User: The target is copper homeostasis periplasmic binding protein CopC, from Oxalobacteraceae: MKTKNIASALALGIGALASAGAHAHAKIEVAEPKANSELAAAPKVISLQFNERLEPAFSKIELFDGKEATIKLPKAAVDKTDPKKMTAQLPSLRAGQYLVRWTAMTRDGHKVKGDYRFKVK

The starting antibody Fv, numbered sequentially along each chain, is: VH: QVQLVQSGAEVKKPGASVKVSCKASGYNFTLYNMNWVRQAPRQGLEWMGMIDPEDGEKRYAQKFKDRVTMTRDTSTSTVYMELSSLRSEDTAVYYCARDENFYSGEALAYWGQGTLVTVSS VL: DIVMTQTPLSLSVTPGQPASISCRSSESLYHNVYGQQLYWYLHKPGQPPQLLIYLASNRFSGVPDRFSGSGSGTDFTLKISRVEAEDVGVYYCMQSFDDTPTFGGGTKVEIK

The two are predicted to dock like this:
């Protein structure tokens, strides 16, 4: 997947002088439900695992139905025991196609976005 | 039903700027990135950059970053690409192309009809 | 930038015969969540490019089953099992693994 790179150039002041491209961007490593999956039962949670620690304040998960309408979710939670993981609880989902959009803010101030789909039979 | 309709052909002098529009319809405009791709005569396809219509975040190919500006107007579902300091090498057909949110960014599934920009003295 | 190298540069094919196009990348295109970040496009004369294959091996909607994609890592192939007159055009591979998508140089397919 091509992660939408929206990393902020407004890293803390020290970063301005060391503008080498040494900063790693967050990369998604695991998505549950799996990307492009067809599920027999509606999932109750979205769980995303990244290669870097997440900053909870600016990290989020959004969900859209097959008509591209927003499905409101509770605020995603960054796991206290694994800060590279965030989850969002899901309402009861009907059969259909769904689009997940996620935003991951890492502790070094980079914000990246991505998306994927899954289907509920 | 997805349609991308671009503005008409342009003839420009070297050193001028051109602004090409791409009006989108048939889908939720803010959910999909819009890309710009060009093809100079007898050359291959060349990705120029993209804009996220939701928040206006942009990513440009290094070759164009100092001369290209991409913008969007969500009230008209239109994206714009402006290329400044035109040279004869910028003579090309310019396409807008919408990504498809399969599993990664730039699966360019829907394309505008193309806009010929001719730069000649 | 990731360099995409297509071979051959052109093909002249008898109608009904197969064609095979190779695409090689300078880096692996494999993403452990999203798979092979490789796409195939056909640019027919007088038309905008059209997506044929996404994620190396999946046919886009409406693409005939005579088109198939395969490969992984750095080596990818597009095959046309029986070339038809409507398949004439330039075929491009494209990577979308990093922040800067890049196209291969193109393979022109024509009928002899």

Expert: Every structure and binding effect discussed here is computed rather than measured.

User: The first variant changes heavy leucine 31 to lysine, arginine 59 to serine and glycine 105 to tyrosine, plus light tyrosine 34 to histidine. Of these, only Leu31 and Tyr34 steadily touch the target: Leu31 at Phe64 and Glu68, Tyr34 at Ile28, Ala35, Tyr116 and, by hydrogen bond, Trp102. What is the expected affinity change?

Expert: A large decrease, so the start remains the working design. No reliable pose emerges, and the loss cannot be assigned to one mutation.

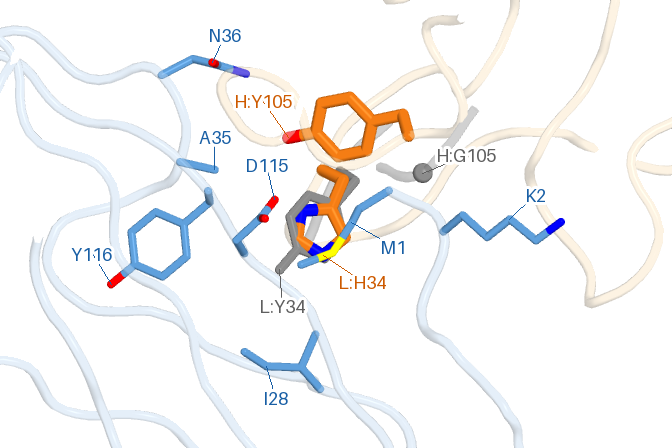
Light tyrosine 34 to histidine and heavy glycine 105 to tyrosine (old gray, new orange), with target Ile28 and Tyr116 in blue. Each close-up shows one of several predicted models, with close polar atoms joined by dashes; only those that persist from model to model count as bonds in the text.

User: Take heavy phenylalanine 102 to leucine and light asparagine 32 to arginine. Phe102 grazes target Arg117; Asn32 hydrogen-bonds to target Glu29's backbone. How should binding compare?

Expert: It is predicted to be comparable, so neither stays. Leu102 rests against Arg117 and Arg32 against Glu29, but losing that hydrogen bond and heavy Asn101's contact with target Leu99 may offset this.

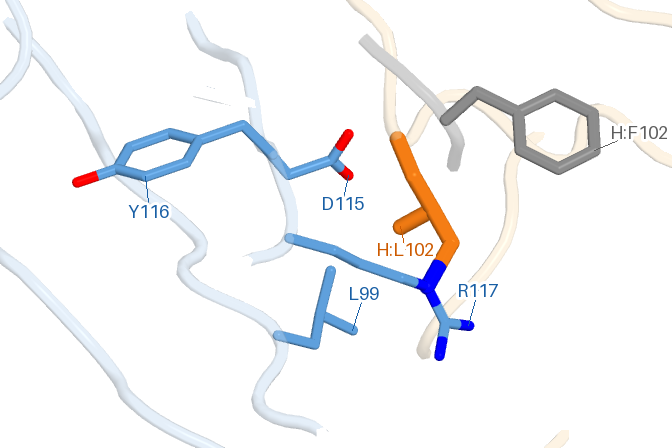
Heavy phenylalanine 102 to leucine, with target Leu99 and Arg117.

User: Would heavy glutamate 57 to tryptophan be preferred, alongside light serine 96 to tryptophan, threonine 100 to tyrosine and proline 101 to tyrosine? None currently makes steady contact.

Expert: No; neither design is predicted to bind better. The pose shifts, with heavy Trp57 against target Lys113, heavy Leu31 reaching target Leu99 and heavy Glu54 pairing with target Lys60. These extra contacts bring no evident benefit.

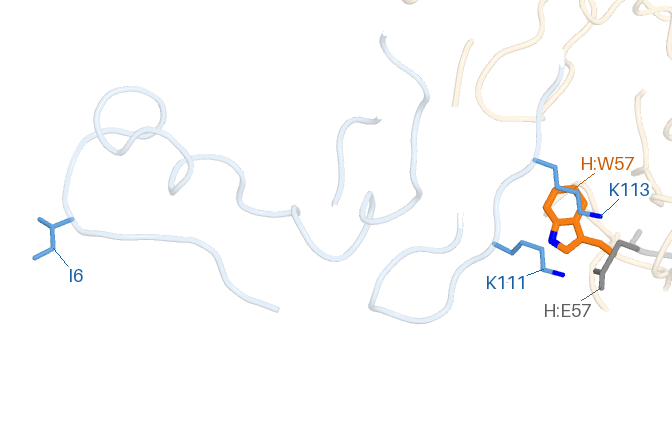
Heavy glutamate 57 to tryptophan, with target Lys111 and Lys113.

User: Consider light tyrosine 34 to phenylalanine and aspartate 98 to tryptophan. Tyr34 bonds to target Trp102; Asp98 brushes target Lys2. What affinity change is expected?

Expert: A decrease, with no dependable pose. Phenylalanine keeps the ring without its hydroxyl, but the bulky Trp98 could also be responsible.

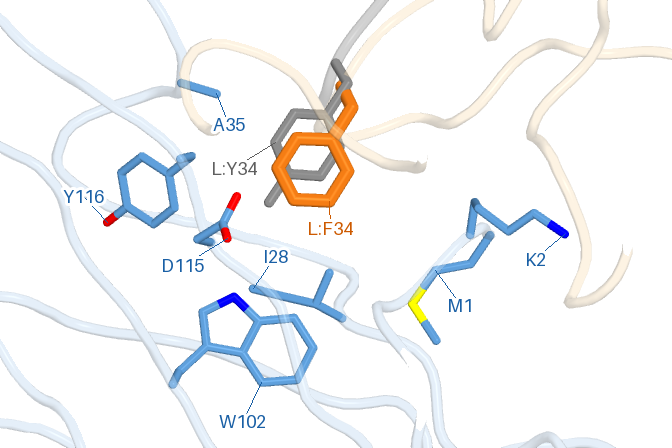
Light tyrosine 34 to phenylalanine, with target Ile28 and Trp102.

User: How do heavy leucine 31 to glycine and light tyrosine 34 to threonine compare? The originals lie against target Phe64 and Ile28, respectively.

Expert: Predicted binding is greatly impaired, and the pose is uncertain. Shrinking both side chains may remove too much nonpolar surface.

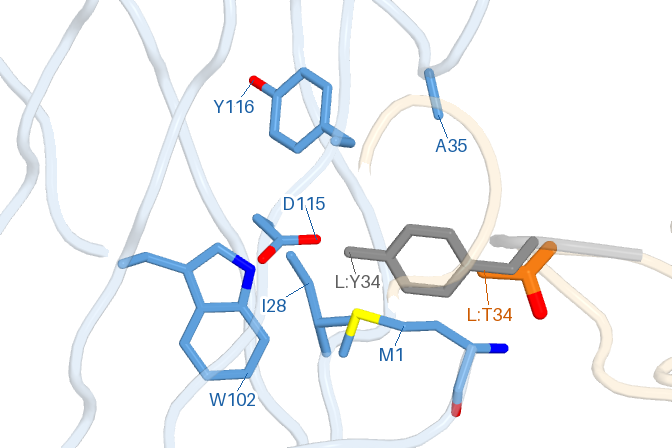
Light tyrosine 34 to threonine, overlaid on the earlier pose, with target Ile28 and Tyr116.

User: Would heavy glycine 105 to alanine, glutamate 106 to phenylalanine and alanine 109 to glutamine, plus light glutamine 37 to leucine, be preferred? All lack steady target contacts.

Expert: No; modelled binding is similar. The replacements also make no lasting contact, while a shifted pose separates heavy Asn101 from target Leu99 and breaks light Tyr34's bond to target Trp102. Those interactions may be dispensable.

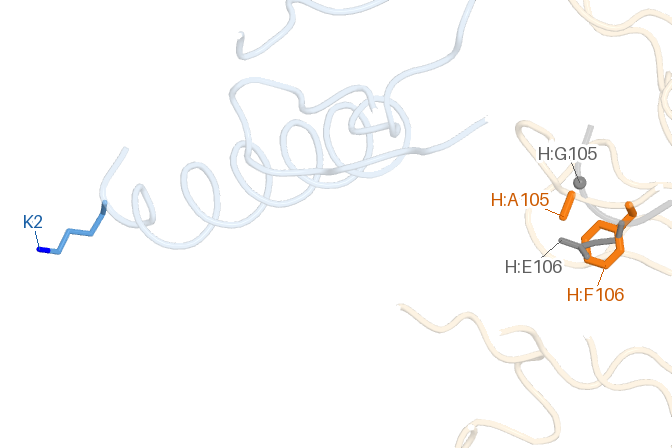
Heavy glutamate 106 to phenylalanine and glycine 105 to alanine, with target Lys2.

User: Next come heavy serine 104 to tyrosine and light tyrosine 34 to valine. Ser104 touches target Met1, and Tyr34 the patch around target Ile28. What happens to affinity?

Expert: A large decrease is predicted. Without a trustworthy pose, contacts cannot explain it.

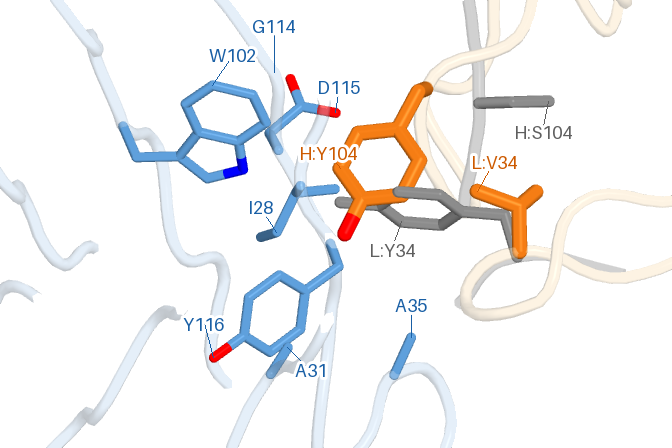
Light tyrosine 34 to valine and heavy serine 104 to tyrosine, with target Trp102 and Tyr116.

User: Take heavy glutamate 54 to aspartate and serine 104 to tryptophan, with light histidine 31 to isoleucine and tyrosine 34 to methionine. Glu54 pairs with target Arg101 near target Glu62, His31 skims target Met1 and Ile28, and the others sit as before. How does binding compare?

Expert: It is expected to be much weaker, with the pose unresolved. The shorter aspartate might reach Arg101 poorly, though its effect is not isolated.

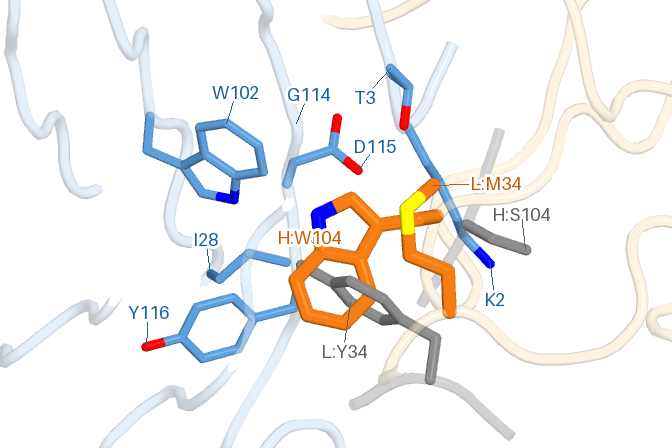
Light tyrosine 34 to methionine and heavy serine 104 to tryptophan, with target Ile28 and Trp102.

User: Would heavy threonine 30 to lysine be preferred, with light tyrosine 34 to glycine, phenylalanine 97 to threonine and aspartate 98 to serine? Thr30's backbone bonds to target Arg101, Tyr34 covers its usual patch, and Phe97 and Asp98 graze target Met1 and Lys2.

Expert: No; predicted binding is about equal. Lys30 only brushes Arg101, and the mutated light positions disengage. The pose shifts, giving heavy Ser104 a backbone-to-backbone hydrogen bond with target Asp115, which may compensate for losing Tyr34.

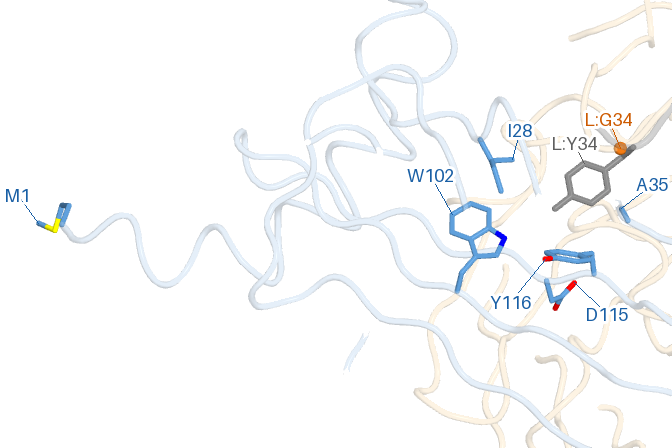
Light tyrosine 34 to glycine, with target Ile28 and Asp115.

User: Now light tyrosine 34 to glycine comes with light proline 101 to leucine, heavy asparagine 101 to aspartate and heavy glycine 105 to tyrosine. Besides Tyr34, only Asn101 makes steady contact, at target Leu99 and Asp115. What is the expected affinity change?

Expert: A large decrease, without a credible pose. Aspartate may repel Asp115, and tolerance of Gly34 may depend on the accompanying mutations.

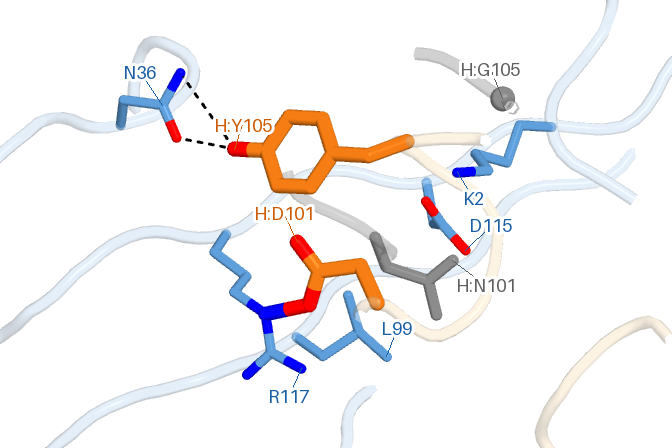
Heavy asparagine 101 to aspartate and glycine 105 to tyrosine, with target Leu99 and Asp115.

User: How do heavy leucine 31 to serine, tyrosine 32 to proline, glutamate 57 to serine and glycine 105 to alanine compare? Leu31 meets target Phe64 and Glu68, Tyr32 hydrogen-bonds to target Glu68 and Arg117, and the others lack steady partners.

Expert: Computed binding is far poorer, and no clear pose forms. Proline cannot supply tyrosine's side-chain hydrogen bonds and may distort CDR-H1.

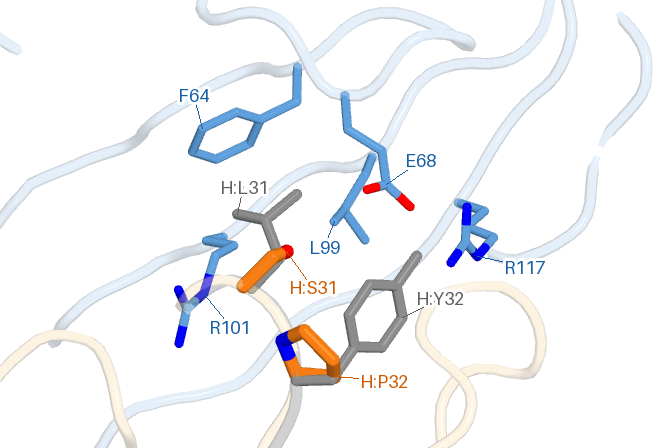
Heavy leucine 31 to serine and tyrosine 32 to proline, overlaid on the earlier pose, with target Phe64 and Glu68.

User: Would heavy asparagine 28 to arginine and asparagine 101 to arginine be preferred? Asn28 hydrogen-bonds with target Glu68; Asn101 touches target Leu99 and Asp115.

Expert: Yes, this variant is predicted to bind better and becomes the working design. Heavy Arg28 keeps the Glu68 bonds, leans on target Phe64 and hydrogen-bonds to target Thr70. Heavy Arg101 adds a salt bridge to Asp115, despite the target's own Arg101 nearby. Longer reach and charge pairing plausibly help, though neither mutation is tested alone.

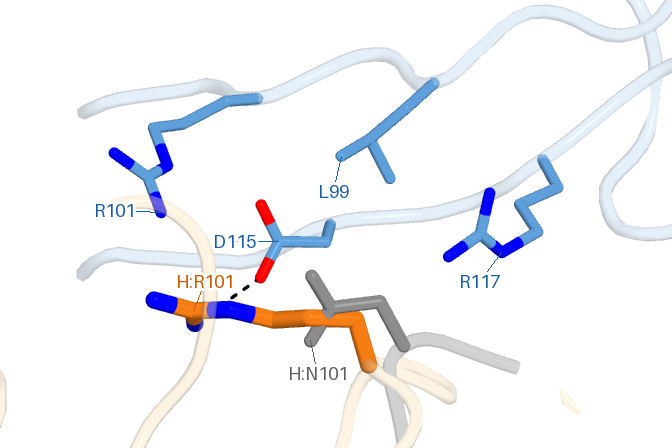
Heavy asparagine 101 to arginine, with target Leu99, Arg101 and Asp115.

User: Consider heavy phenylalanine 102 to serine, glutamate 106 to glutamine and alanine 109 to glutamine, plus light phenylalanine 97 to histidine. Only Phe102 reaches the target, faintly, at Asn36. What affinity change is expected?

Expert: An increase, making this the working design. Ser102 skims target Asn36, Asp115 and Arg117, the others remain unengaged, and light Asn32 loses its bond to target Glu29. The contacts do not explain the gain.

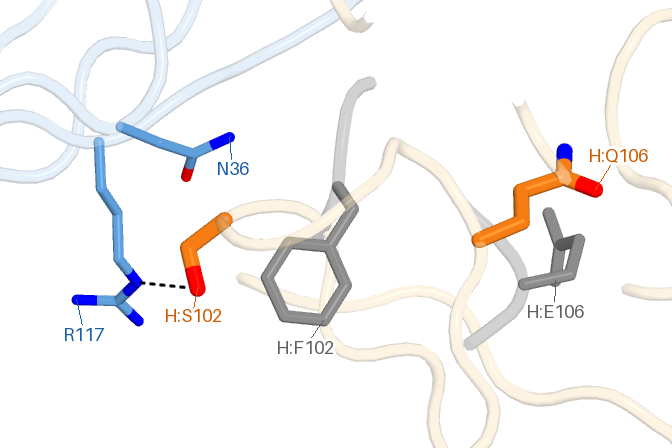
Heavy phenylalanine 102 to serine and glutamate 106 to glutamine, with target Asn36 and Arg117.

User: Take heavy arginine 28 to asparagine and glutamate 54 to histidine, with light histidine 31 to tyrosine and valine 33 to asparagine. On the target, Arg28 contacts Phe64, Glu68 and Thr70, Glu54 pairs with Arg101, His31 touches Ile28, and Val33 covers Ile28 through Ala31. How does binding compare?

Expert: It is predicted to be greatly impaired. In a different pose, Asn28 retains only Glu68, His54 touches Arg101 without a salt bridge, and Asn33 scarcely meets the target. These losses probably outweigh Tyr31's contacts with target Lys27 and the Ile28 backbone.

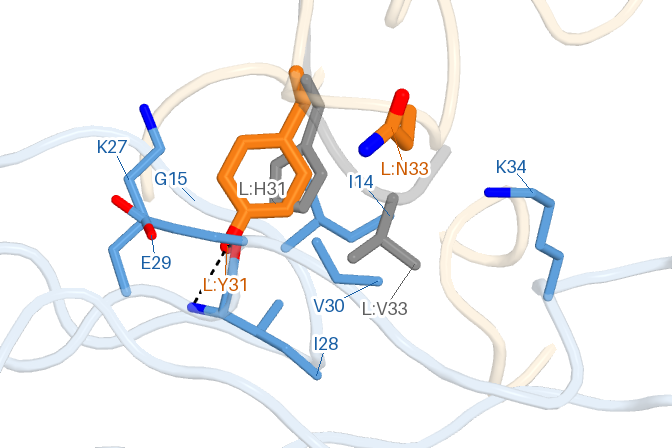
Light valine 33 to asparagine and histidine 31 to tyrosine, with target Lys27 through Val30 and the old binder overlaid on the new pose.

User: Would heavy leucine 31 to aspartate and glutamate 57 to asparagine be preferred? Leu31 meets target Phe64 and Glu68; Glu57 now pairs with target Lys113.

Expert: No, the working design is predicted to bind far better. Asp31 pairs with target Arg101 in a shifted pose, and Asn57 merely grazes target Lys111. Heavy Glu54 and Ser102 gain bonds to target Lys113 and Arg117, but heavy Arg28 releases Glu68. An acid probably suits the Phe64 and Glu68 patch poorly, though the lost Glu57 bridge may contribute.

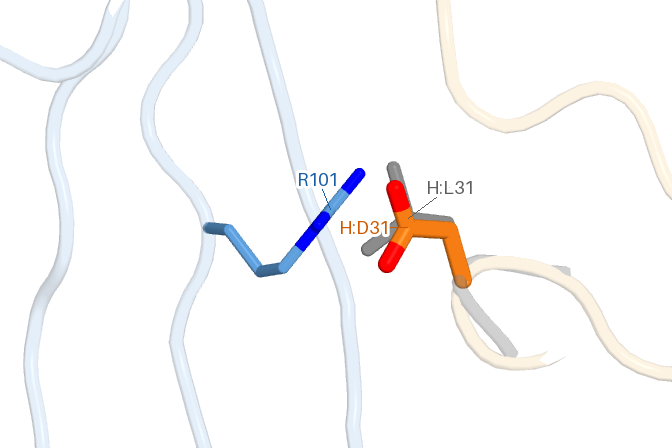
Heavy leucine 31 to aspartate, with target Arg101 and the old binder overlaid on the new pose.

User: What affinity change is expected from heavy serine 104 to asparagine and light asparagine 32 to serine? Ser104 now has no steady partner; Asn32 rests against target Glu29.

Expert: None to speak of, so the working design stands. Asn104 brushes target Trp102, and Ser32 hydrogen-bonds to Glu29's backbone, suggesting that this bond adds little.

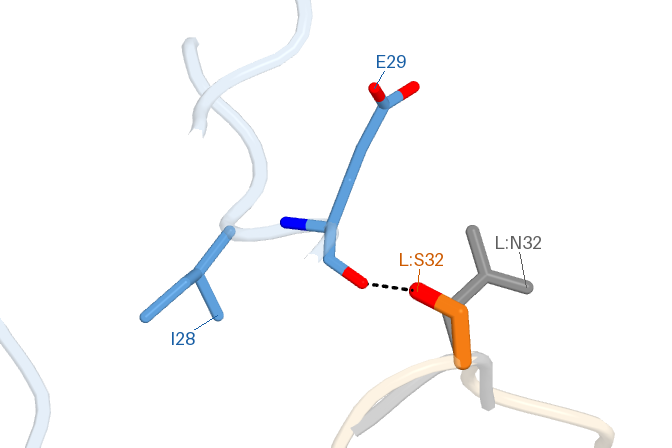
Light asparagine 32 to serine, with target Ile28 and Glu29.

User: Which design is best overall?

Expert: The one carrying heavy Arg28, Arg101, Ser102, Gln106 and Gln109 with light His97. It is predicted to bind far better than the start, with moderate confidence in its interface: VH: QVQLVQSGAEVKKPGASVKVSCKASGYRFTLYNMNWVRQAPRQGLEWMGMIDPEDGEKRYAQKFKDRVTMTRDTSTSTVYMELSSLRSEDTAVYYCARDERSYSGQALQYWGQGTLVTVSS VL: DIVMTQTPLSLSVTPGQPASISCRSSESLYHNVYGQQLYWYLHKPGQPPQLLIYLASNRFSGVPDRFSGSGSGTDFTLKISRVEAEDVGVYYCMQSHDDTPTFGGGTKVEIK

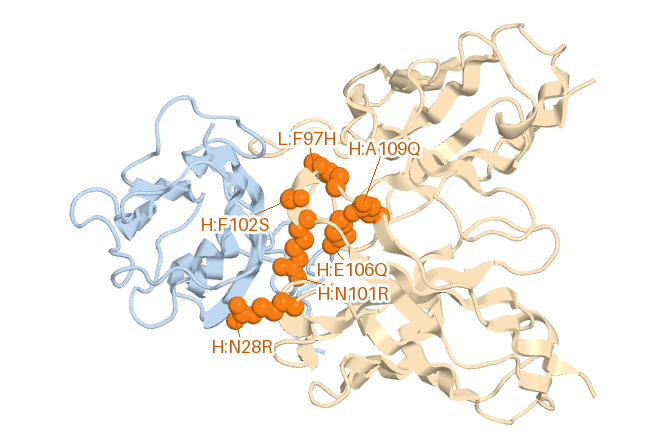
The final complex, target pale blue and binder pale orange, with mutated side chains as orange spheres.

User: What does this target want from a binder?

Expert: The predictions favor a heavy chain with long, basic Arg28, nonpolar Leu31 and hydrogen-bonding Tyr32 around target Phe64 and Glu68. They also favor complementary charges: heavy Asp52, Asp55 and Glu57 facing target Lys113, heavy Glu54 facing target Arg101, heavy Glu100 facing target Arg117, and heavy Arg101 facing target Asp115. Light His31 and nonpolar Val33 cover the stretch from target Ile28 to Ala31, while light Tyr34 meets target Ala35 and the Asp115 backbone.

They discourage acids at heavy 31 and 101, proline at heavy 32 and a polar residue at light 33. Every variant replacing heavy Leu31 fares worse, as do all but one replacing light Tyr34. Because the mutations always come in groups, each of these preferences remains an inference.